Redesigning a minibinder against a Klebsiella diguanylate cyclase domain

The target, from a diguanylate cyclase domain-containing protein of Klebsiella pneumoniae, had this sequence: LLLNEAGPGSCFAIAVFDLDRFKAVNDTLGHQIGDRLLERVADRLRSLLGDAGLCGRLGGDEFAIVLSHAVDGERVHAVAQRVIAGLSQPYAVDHHTLYIGATCP

The starting minibinder, 90 residues long, was: HSALAIKIIMFAGDPPEAEKKRAFDDLFEYFDSEKEIYKTIKKVLKALENDKDFFFAFDDKPDSPEQKKEKKSIINGMKKYLKKLEKKLQ

Backbone model:
Amino acid sequence: LLLNEAGPGSCFAIAVFDLDRFKAVNDTLGHQIGDRLLERVADRLRSLLGDAGLCGRLGGDEFAIVLSHAVDGERVHAVAQRVIAGLSQPYAVDHHTLYIGATCP
Amino acid sequence: HSALAIKIIMFAGDPPEAEKKRAFDDLFEYFDSEKEIYKTIKKVLKALENDKDFFFAFDDKPDSPEQKKEKKSIINGMKKYLKKLEKKLQ
């Protein structure tokens, strides 16, 4: 109802993660391919989140998600599972098919 | 091969229902210390205040008035929480 938009005790959830093996991509394929991979990860992350929250890059290969709507454990869990599954799918960058993982620092 | 692990920070407030809280705790790692939480929130807050690096998860369209209000509310809440952590870390 109206109180839920600005009710007391509002909370947020933050998830942070690194891209596994990103240094290896830069070292092997060059930083231009690495930068394009980062762009593809950001695009996919935005698509996976929809309107559930905010996402952004903290620097290098580190990303964060901020959830602000109706934050509870069930929703955070569902979003986290969707992100993990989606980001683990392969990436097509130029003529390369790249696989990455994401790890918590 | 790597596994994705997501560290979750819950802003202080009424906790989730106990059943949902237990499920939440089972699936996520918490930060090891309030010092790590402080550092992480500072990084996220800096990035969030740079509009180019944080969006709602729709495309590149300009933020709506509602989205701008929500972003400000998130930023203010994070700043308030940081001040609480600063007092504890003294």

The site combined target strands bearing Phe12, Ile14, Val16 and Leu58 with a helical face bearing Val76, Ala80 and Ile84. The binder covered these nonpolar surfaces and paired its own strand with the target's. All structures were computed, and every verdict on binding came from prediction rather than measurement. Each mutant was made from, and compared with, the best design so far, called the baseline.

The first mutant combined Leu48Trp, Asp53Glu, Ile74Val and Met78Ser, and ranked lower. Binder Ile74 had rested against target Leu54, Val66 and Ser68, and Met78 against target Phe12 and Ile14. Shortening both may have uncovered this patch, but no reliable pose emerged to confirm it.

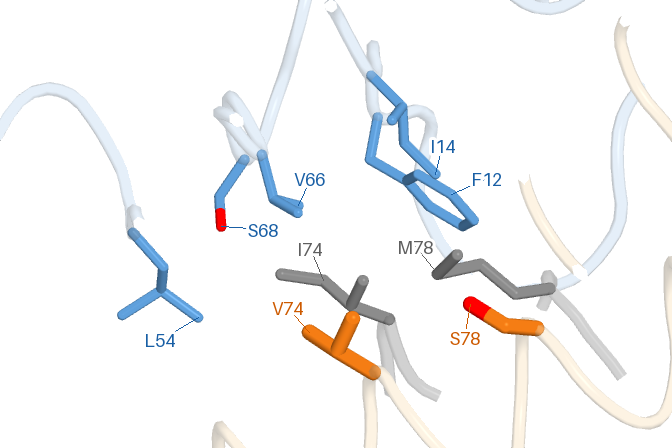
Ile74Val and Met78Ser near target Phe12, Ile14 and Val66, with old side chains gray, new ones orange and target residues blue. Only one of the repeated predictions is pictured each time, with dashes for its possible hydrogen bonds; the discussion ignores those that don't recur across predictions.

Together, His1Ser, Ser2Asn, Ile6Met and Phe58Arg were predicted to improve binding. In a shifted pose, binder residue 6 kept target Ala80 and Ile84 and exchanged Ala15 for Phe17 and Val83, suggesting that flexible methionine suited this pocket. Binder Asn2 reached target Arg21, while residue 58 left target Asp51. No change could be credited alone, and all four entered the baseline.

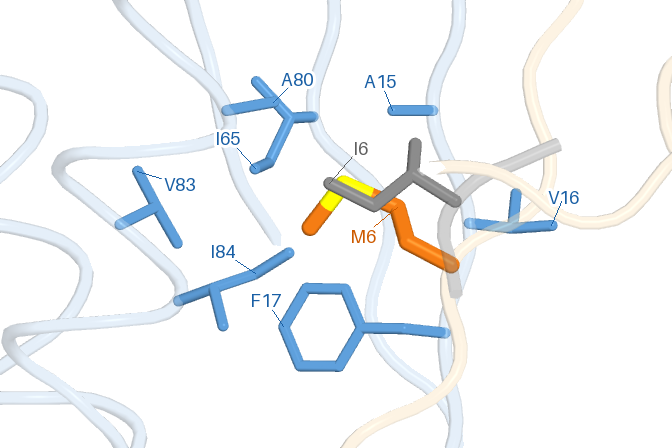
Ile6Met among target Phe17, Ala80, Val83 and Ile84.

Met10Val left the ranking about level and was not kept. The binder's methionine had lain against target Asp72, whereas valine only grazed target Phe12 and Ala13. A new contact between binder Ile74 and target Leu54 may have compensated.

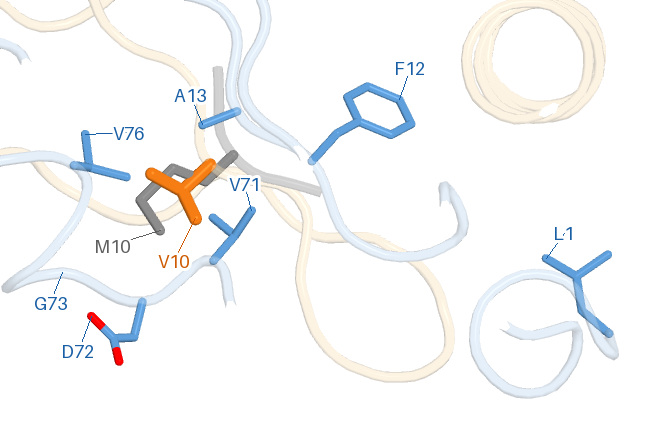
Met10Val near target Phe12, Ala13 and Asp72.

A mutant carrying Ile8Glu, Leu48Thr and Phe54Leu was predicted to impair binding. Binder residue 54 kept its partners, but residue 8 lost target Val76, and the shifted binder lost its backbone hydrogen bonds to target Phe12 and Ile14. A charge in nonpolar surroundings plausibly disturbed the strand pairing, although Ile8Glu was not tested alone.

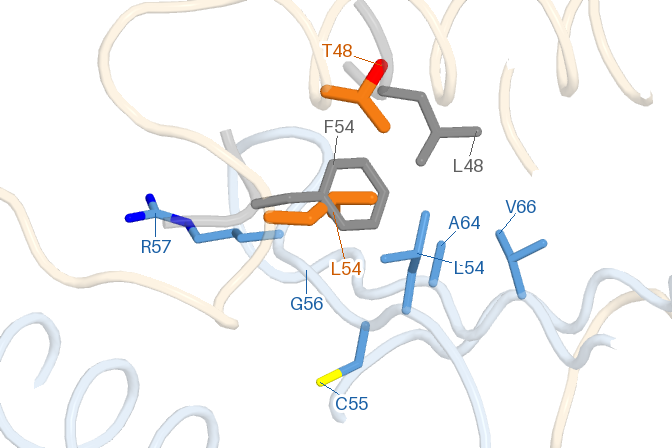
Phe54Leu and Leu48Thr near target Leu54, Cys55 and Gly56.

With Met78Lys, the design ranked lower. Methionine had covered target Phe12, Ile14 and Val66, whereas lysine retained only Phe12 as the pose moved. Its charged tip was probably costly to bury there.

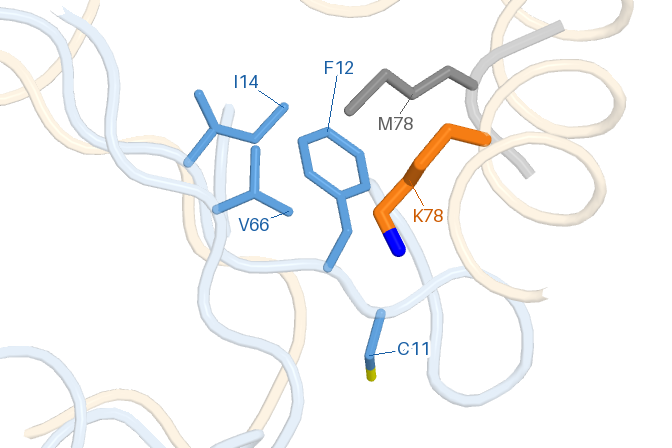
Met78Lys beside target Phe12, Ile14 and Val66.

The combination of Ile9Val, Phe28His and Val44Trp was predicted to diminish binding sharply. Binder Ile9 had paired with the backbone of target Ile14, Phe28 had covered target Val76 and Ala80, and Val44 had met target Leu58. Without a dependable model of the mutant, crowding by tryptophan and the polarity of histidine remained conjectures.

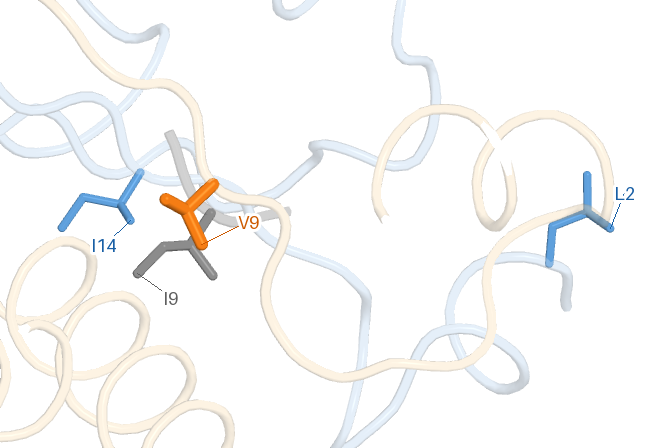
Ile9Val near target Leu2 and Ile14.

Ser1Phe made little difference to predicted binding. Serine had skimmed target Thr103, and the ring instead leaned on target Ser88, while binder Met78 lost target Val66. The baseline kept serine.

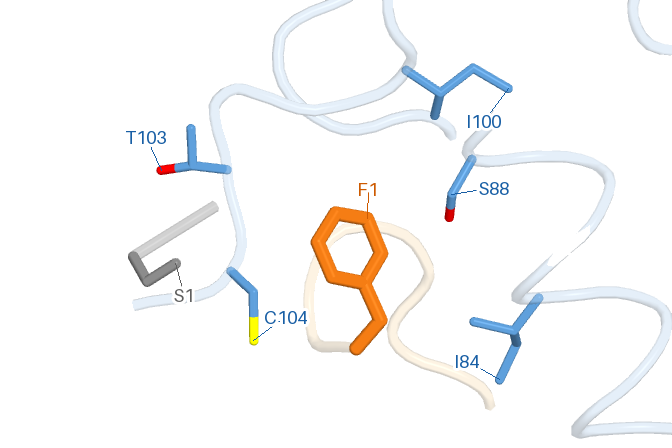
Ser1Phe near target Ser88 and Thr103, with the old binder laid onto the new pose.

Met6Tyr was predicted to impair binding. Tyrosine held target Phe17 and Ile84 but lost Ala80 and Val83, and nearby binder residues lost contacts as the pose moved. The pocket apparently accepted a flexible chain better than a rigid, hydroxyl-bearing ring.

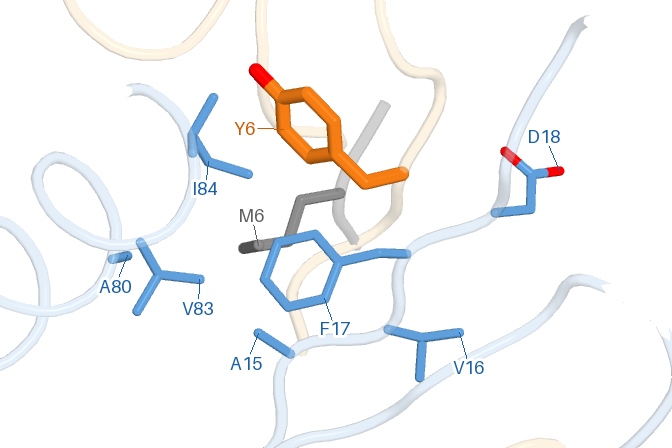
Met6Tyr among target Phe17, Ala80, Val83 and Ile84.

The Lys7Leu mutant ranked lower. Its backbone hydrogen bond to target Val16 disappeared, the binder shifted, and binder Leu4 left target Ile84 and Leu87. Because leucine offers the same backbone groups as lysine, the effect was presumably indirect.

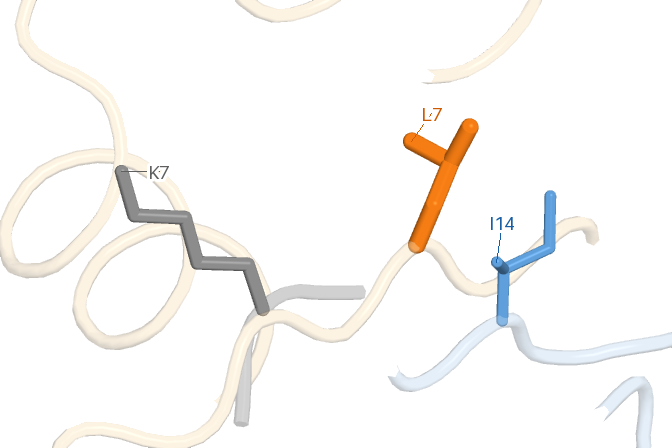
Lys7Leu beside target Ile14, with the old binder laid onto the new pose.

Ala5Lys was predicted to boost binding and joined the baseline. Both side chains merely brushed target Val16 and Phe17, so local contacts did not explain the gain. Elsewhere, binder Asp14 formed a backbone hydrogen bond with target Val71, and binder Ile8 and Pro16 met target Ala13 and Gly73, perhaps reflecting better seating.

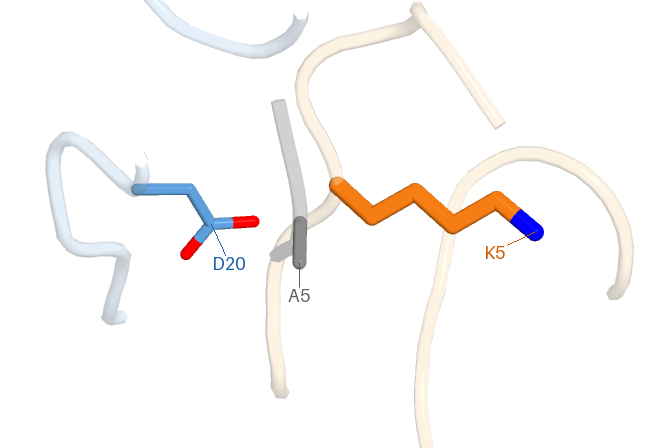
Ala5Lys near target Asp20.

Introducing Val44His, Asp59Ser and Lys71Ala gave a mutant that ranked far lower. Of the replaced residues, only Val44 had made substantial contact, against target Leu58. A larger, polar ring there was a plausible cause, but the change was not isolated and the pose was uncertain.

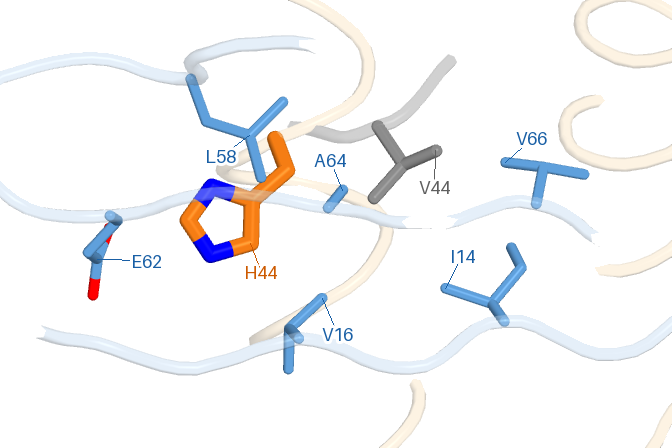
Val44His near target Ile14, Val16 and Leu58.

Predicted binding was essentially unchanged by Gly13Lys, which was set aside. Lysine firmed up a glancing contact with target Cys11, but binder Asp14 lost its backbone bond to target Val71, possibly cancelling the benefit.

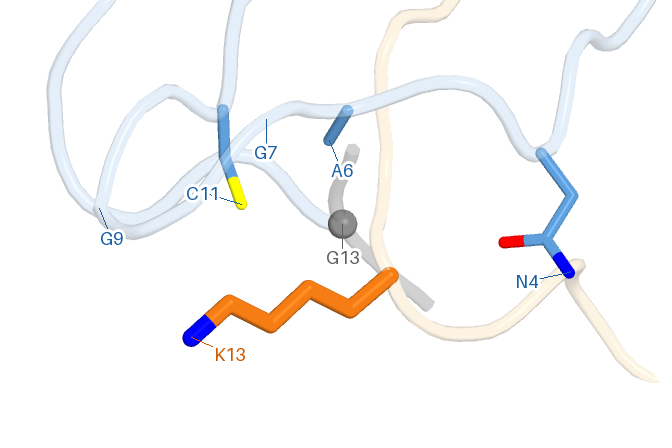
Gly13Lys near target Asn4 and Cys11, with the old binder laid onto the new pose.

Thr40Ile was predicted to diminish binding. Threonine had sat against target Val16, whereas isoleucine only skirted Val16 and Glu62. Fit seemed to matter more here than added hydrophobicity.

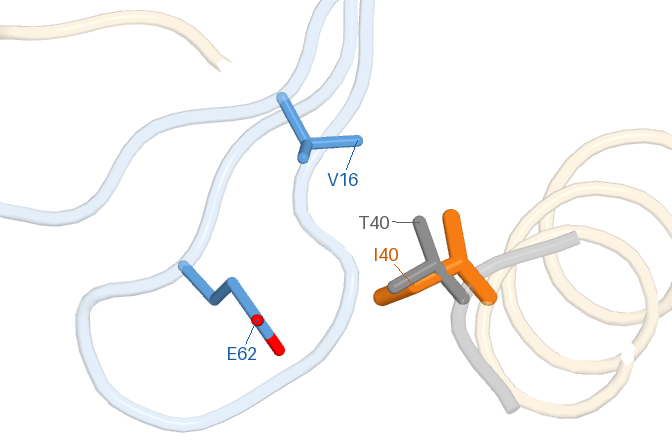
Thr40Ile beside target Val16 and Glu62.

The mutant with Phe31Tyr, Phe54Tyr and Met78Gln ranked lower. Binder residue 31 loosened from target Val16, residue 54 traded target Cys55, Gly56, Leu58 and Ala64 for Ala42, and residue 78 lost target Ile14. Each change added polarity at a nonpolar contact, so any could have contributed.

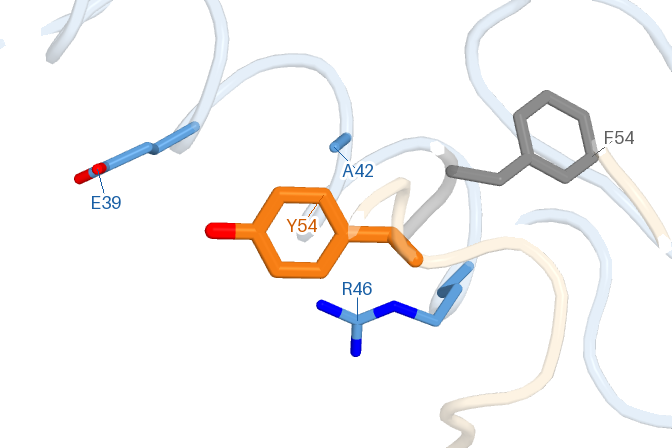
Phe54Tyr near target Ala42 and Arg46, with the old binder laid onto the new pose.

Glu66Lys ranked alongside the baseline and was not adopted. Neither side chain engaged the target consistently, which probably explained why reversing the charge mattered little.

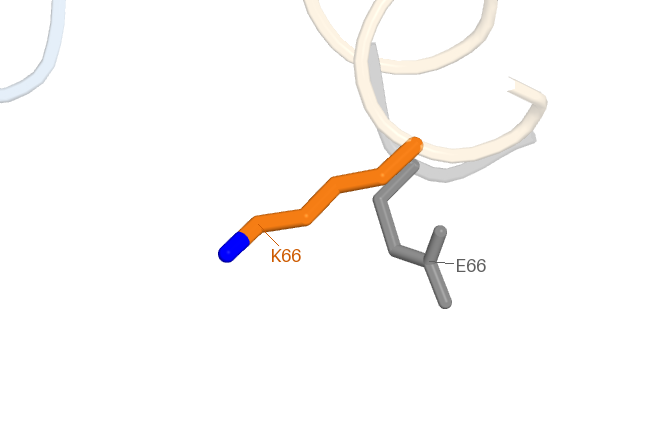
Glu66Lys, with no target residue close enough to draw.

Combining Phe11Gln, Lys20Phe and Glu70Gly was predicted to impair binding. Binder residue 11 still touched target Phe12 but lost their backbone bond and its contact with target Ile14. Glycine gave up target Ser68 and a hydrogen bond to His69, while binder residue 20 moved from target Glu74 to Gly73. These effects could not be separated.

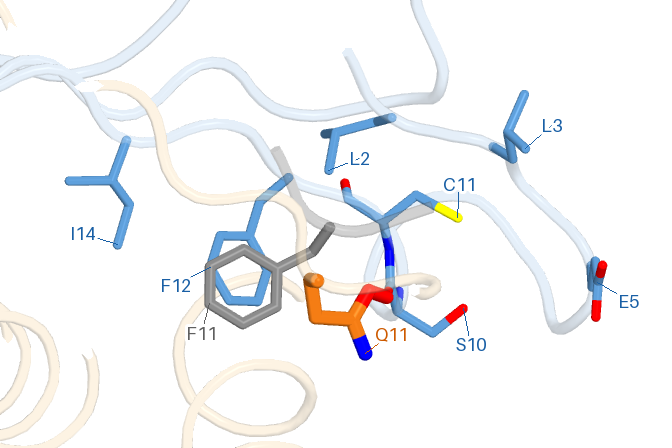
Phe11Gln beside target Phe12 and Ile14.

With Ile8Ala, Arg22Leu and Phe55Gln, the design ranked higher and became the baseline. Alanine kept target Ala15 but lost Ala13 and a backbone bond to Leu1. Binder residue 22 newly grazed target Val76, and residue 55 largely withdrew from target Ala42 and Cys55. The benefit may have arisen elsewhere, as binder Met6, Met10 and Phe28 gained target Ala80, Val71 and His77, respectively.

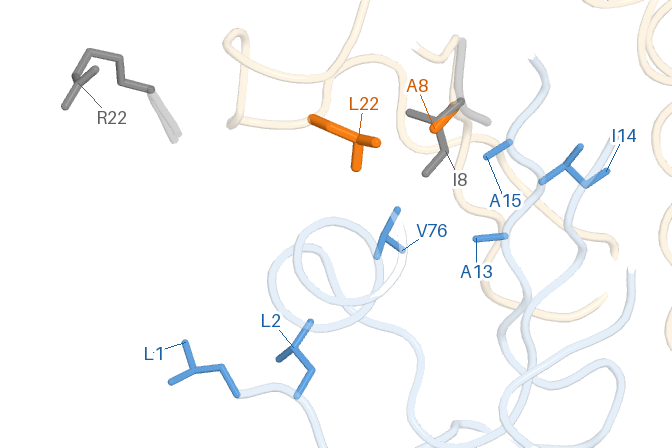
Ile8Ala and Arg22Leu near target Ala13, Ala15 and Val76.

Phe24Asp had no appreciable effect on the ranking and was not retained. Aspartate gave up the ring's contact with target His77, while binder Met6 gained target Ala15, suggesting that the ring was dispensable.

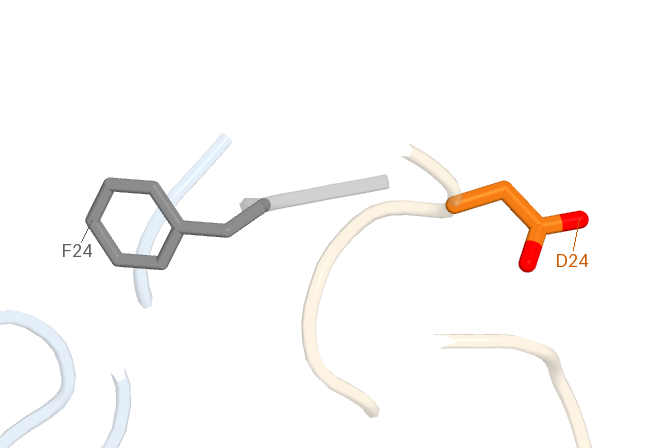
Phe24Asp, with the old binder laid onto the new pose and no target residue close enough to draw.

The best design carried His1Ser, Ser2Asn, Ala5Lys, Ile6Met, Ile8Ala, Arg22Leu, Phe55Gln and Phe58Arg. It ranked far higher than the start, with a confidently predicted interface, and its sequence was: SNALKMKAIMFAGDPPEAEKKLAFDDLFEYFDSEKEIYKTIKKVLKALENDKDFQFARDDKPDSPEQKKEKKSIINGMKKYLKKLEKKLQ

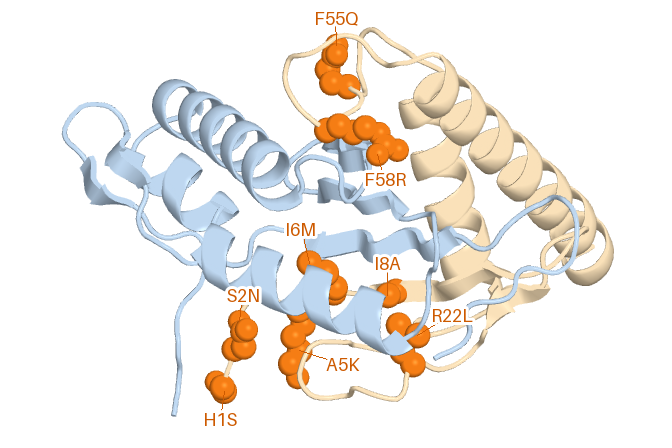
The final complex, with the target pale blue, the binder pale orange and side chains that differ from the start as orange spheres.

The predictions favored a binder whose residues 7, 9 and 11 paired through the backbone with target Val16, Ile14 and Phe12, flanked by nonpolar side chains. Binder Leu4, Met6, Met10, Leu27 and Phe28 covered the target helix, while Val44, Phe54, Ile74 and Met78 covered the target strands. Binder Lys43 added a salt bridge to target Glu62, and binder Glu70 a hydrogen bond to target Ser68.

Single changes to the binder favored lysine at 5 and 7, methionine over tyrosine at 6, threonine over isoleucine at 40, and methionine over lysine at 78. Combined changes suggested, less firmly, keeping binder residues 8 and 44 small and nonpolar and retaining phenylalanine at 11 and 54. Above all, the predictions argued against putting charge, polarity or excess bulk into the central nonpolar contacts, and against disturbing the strand pairing.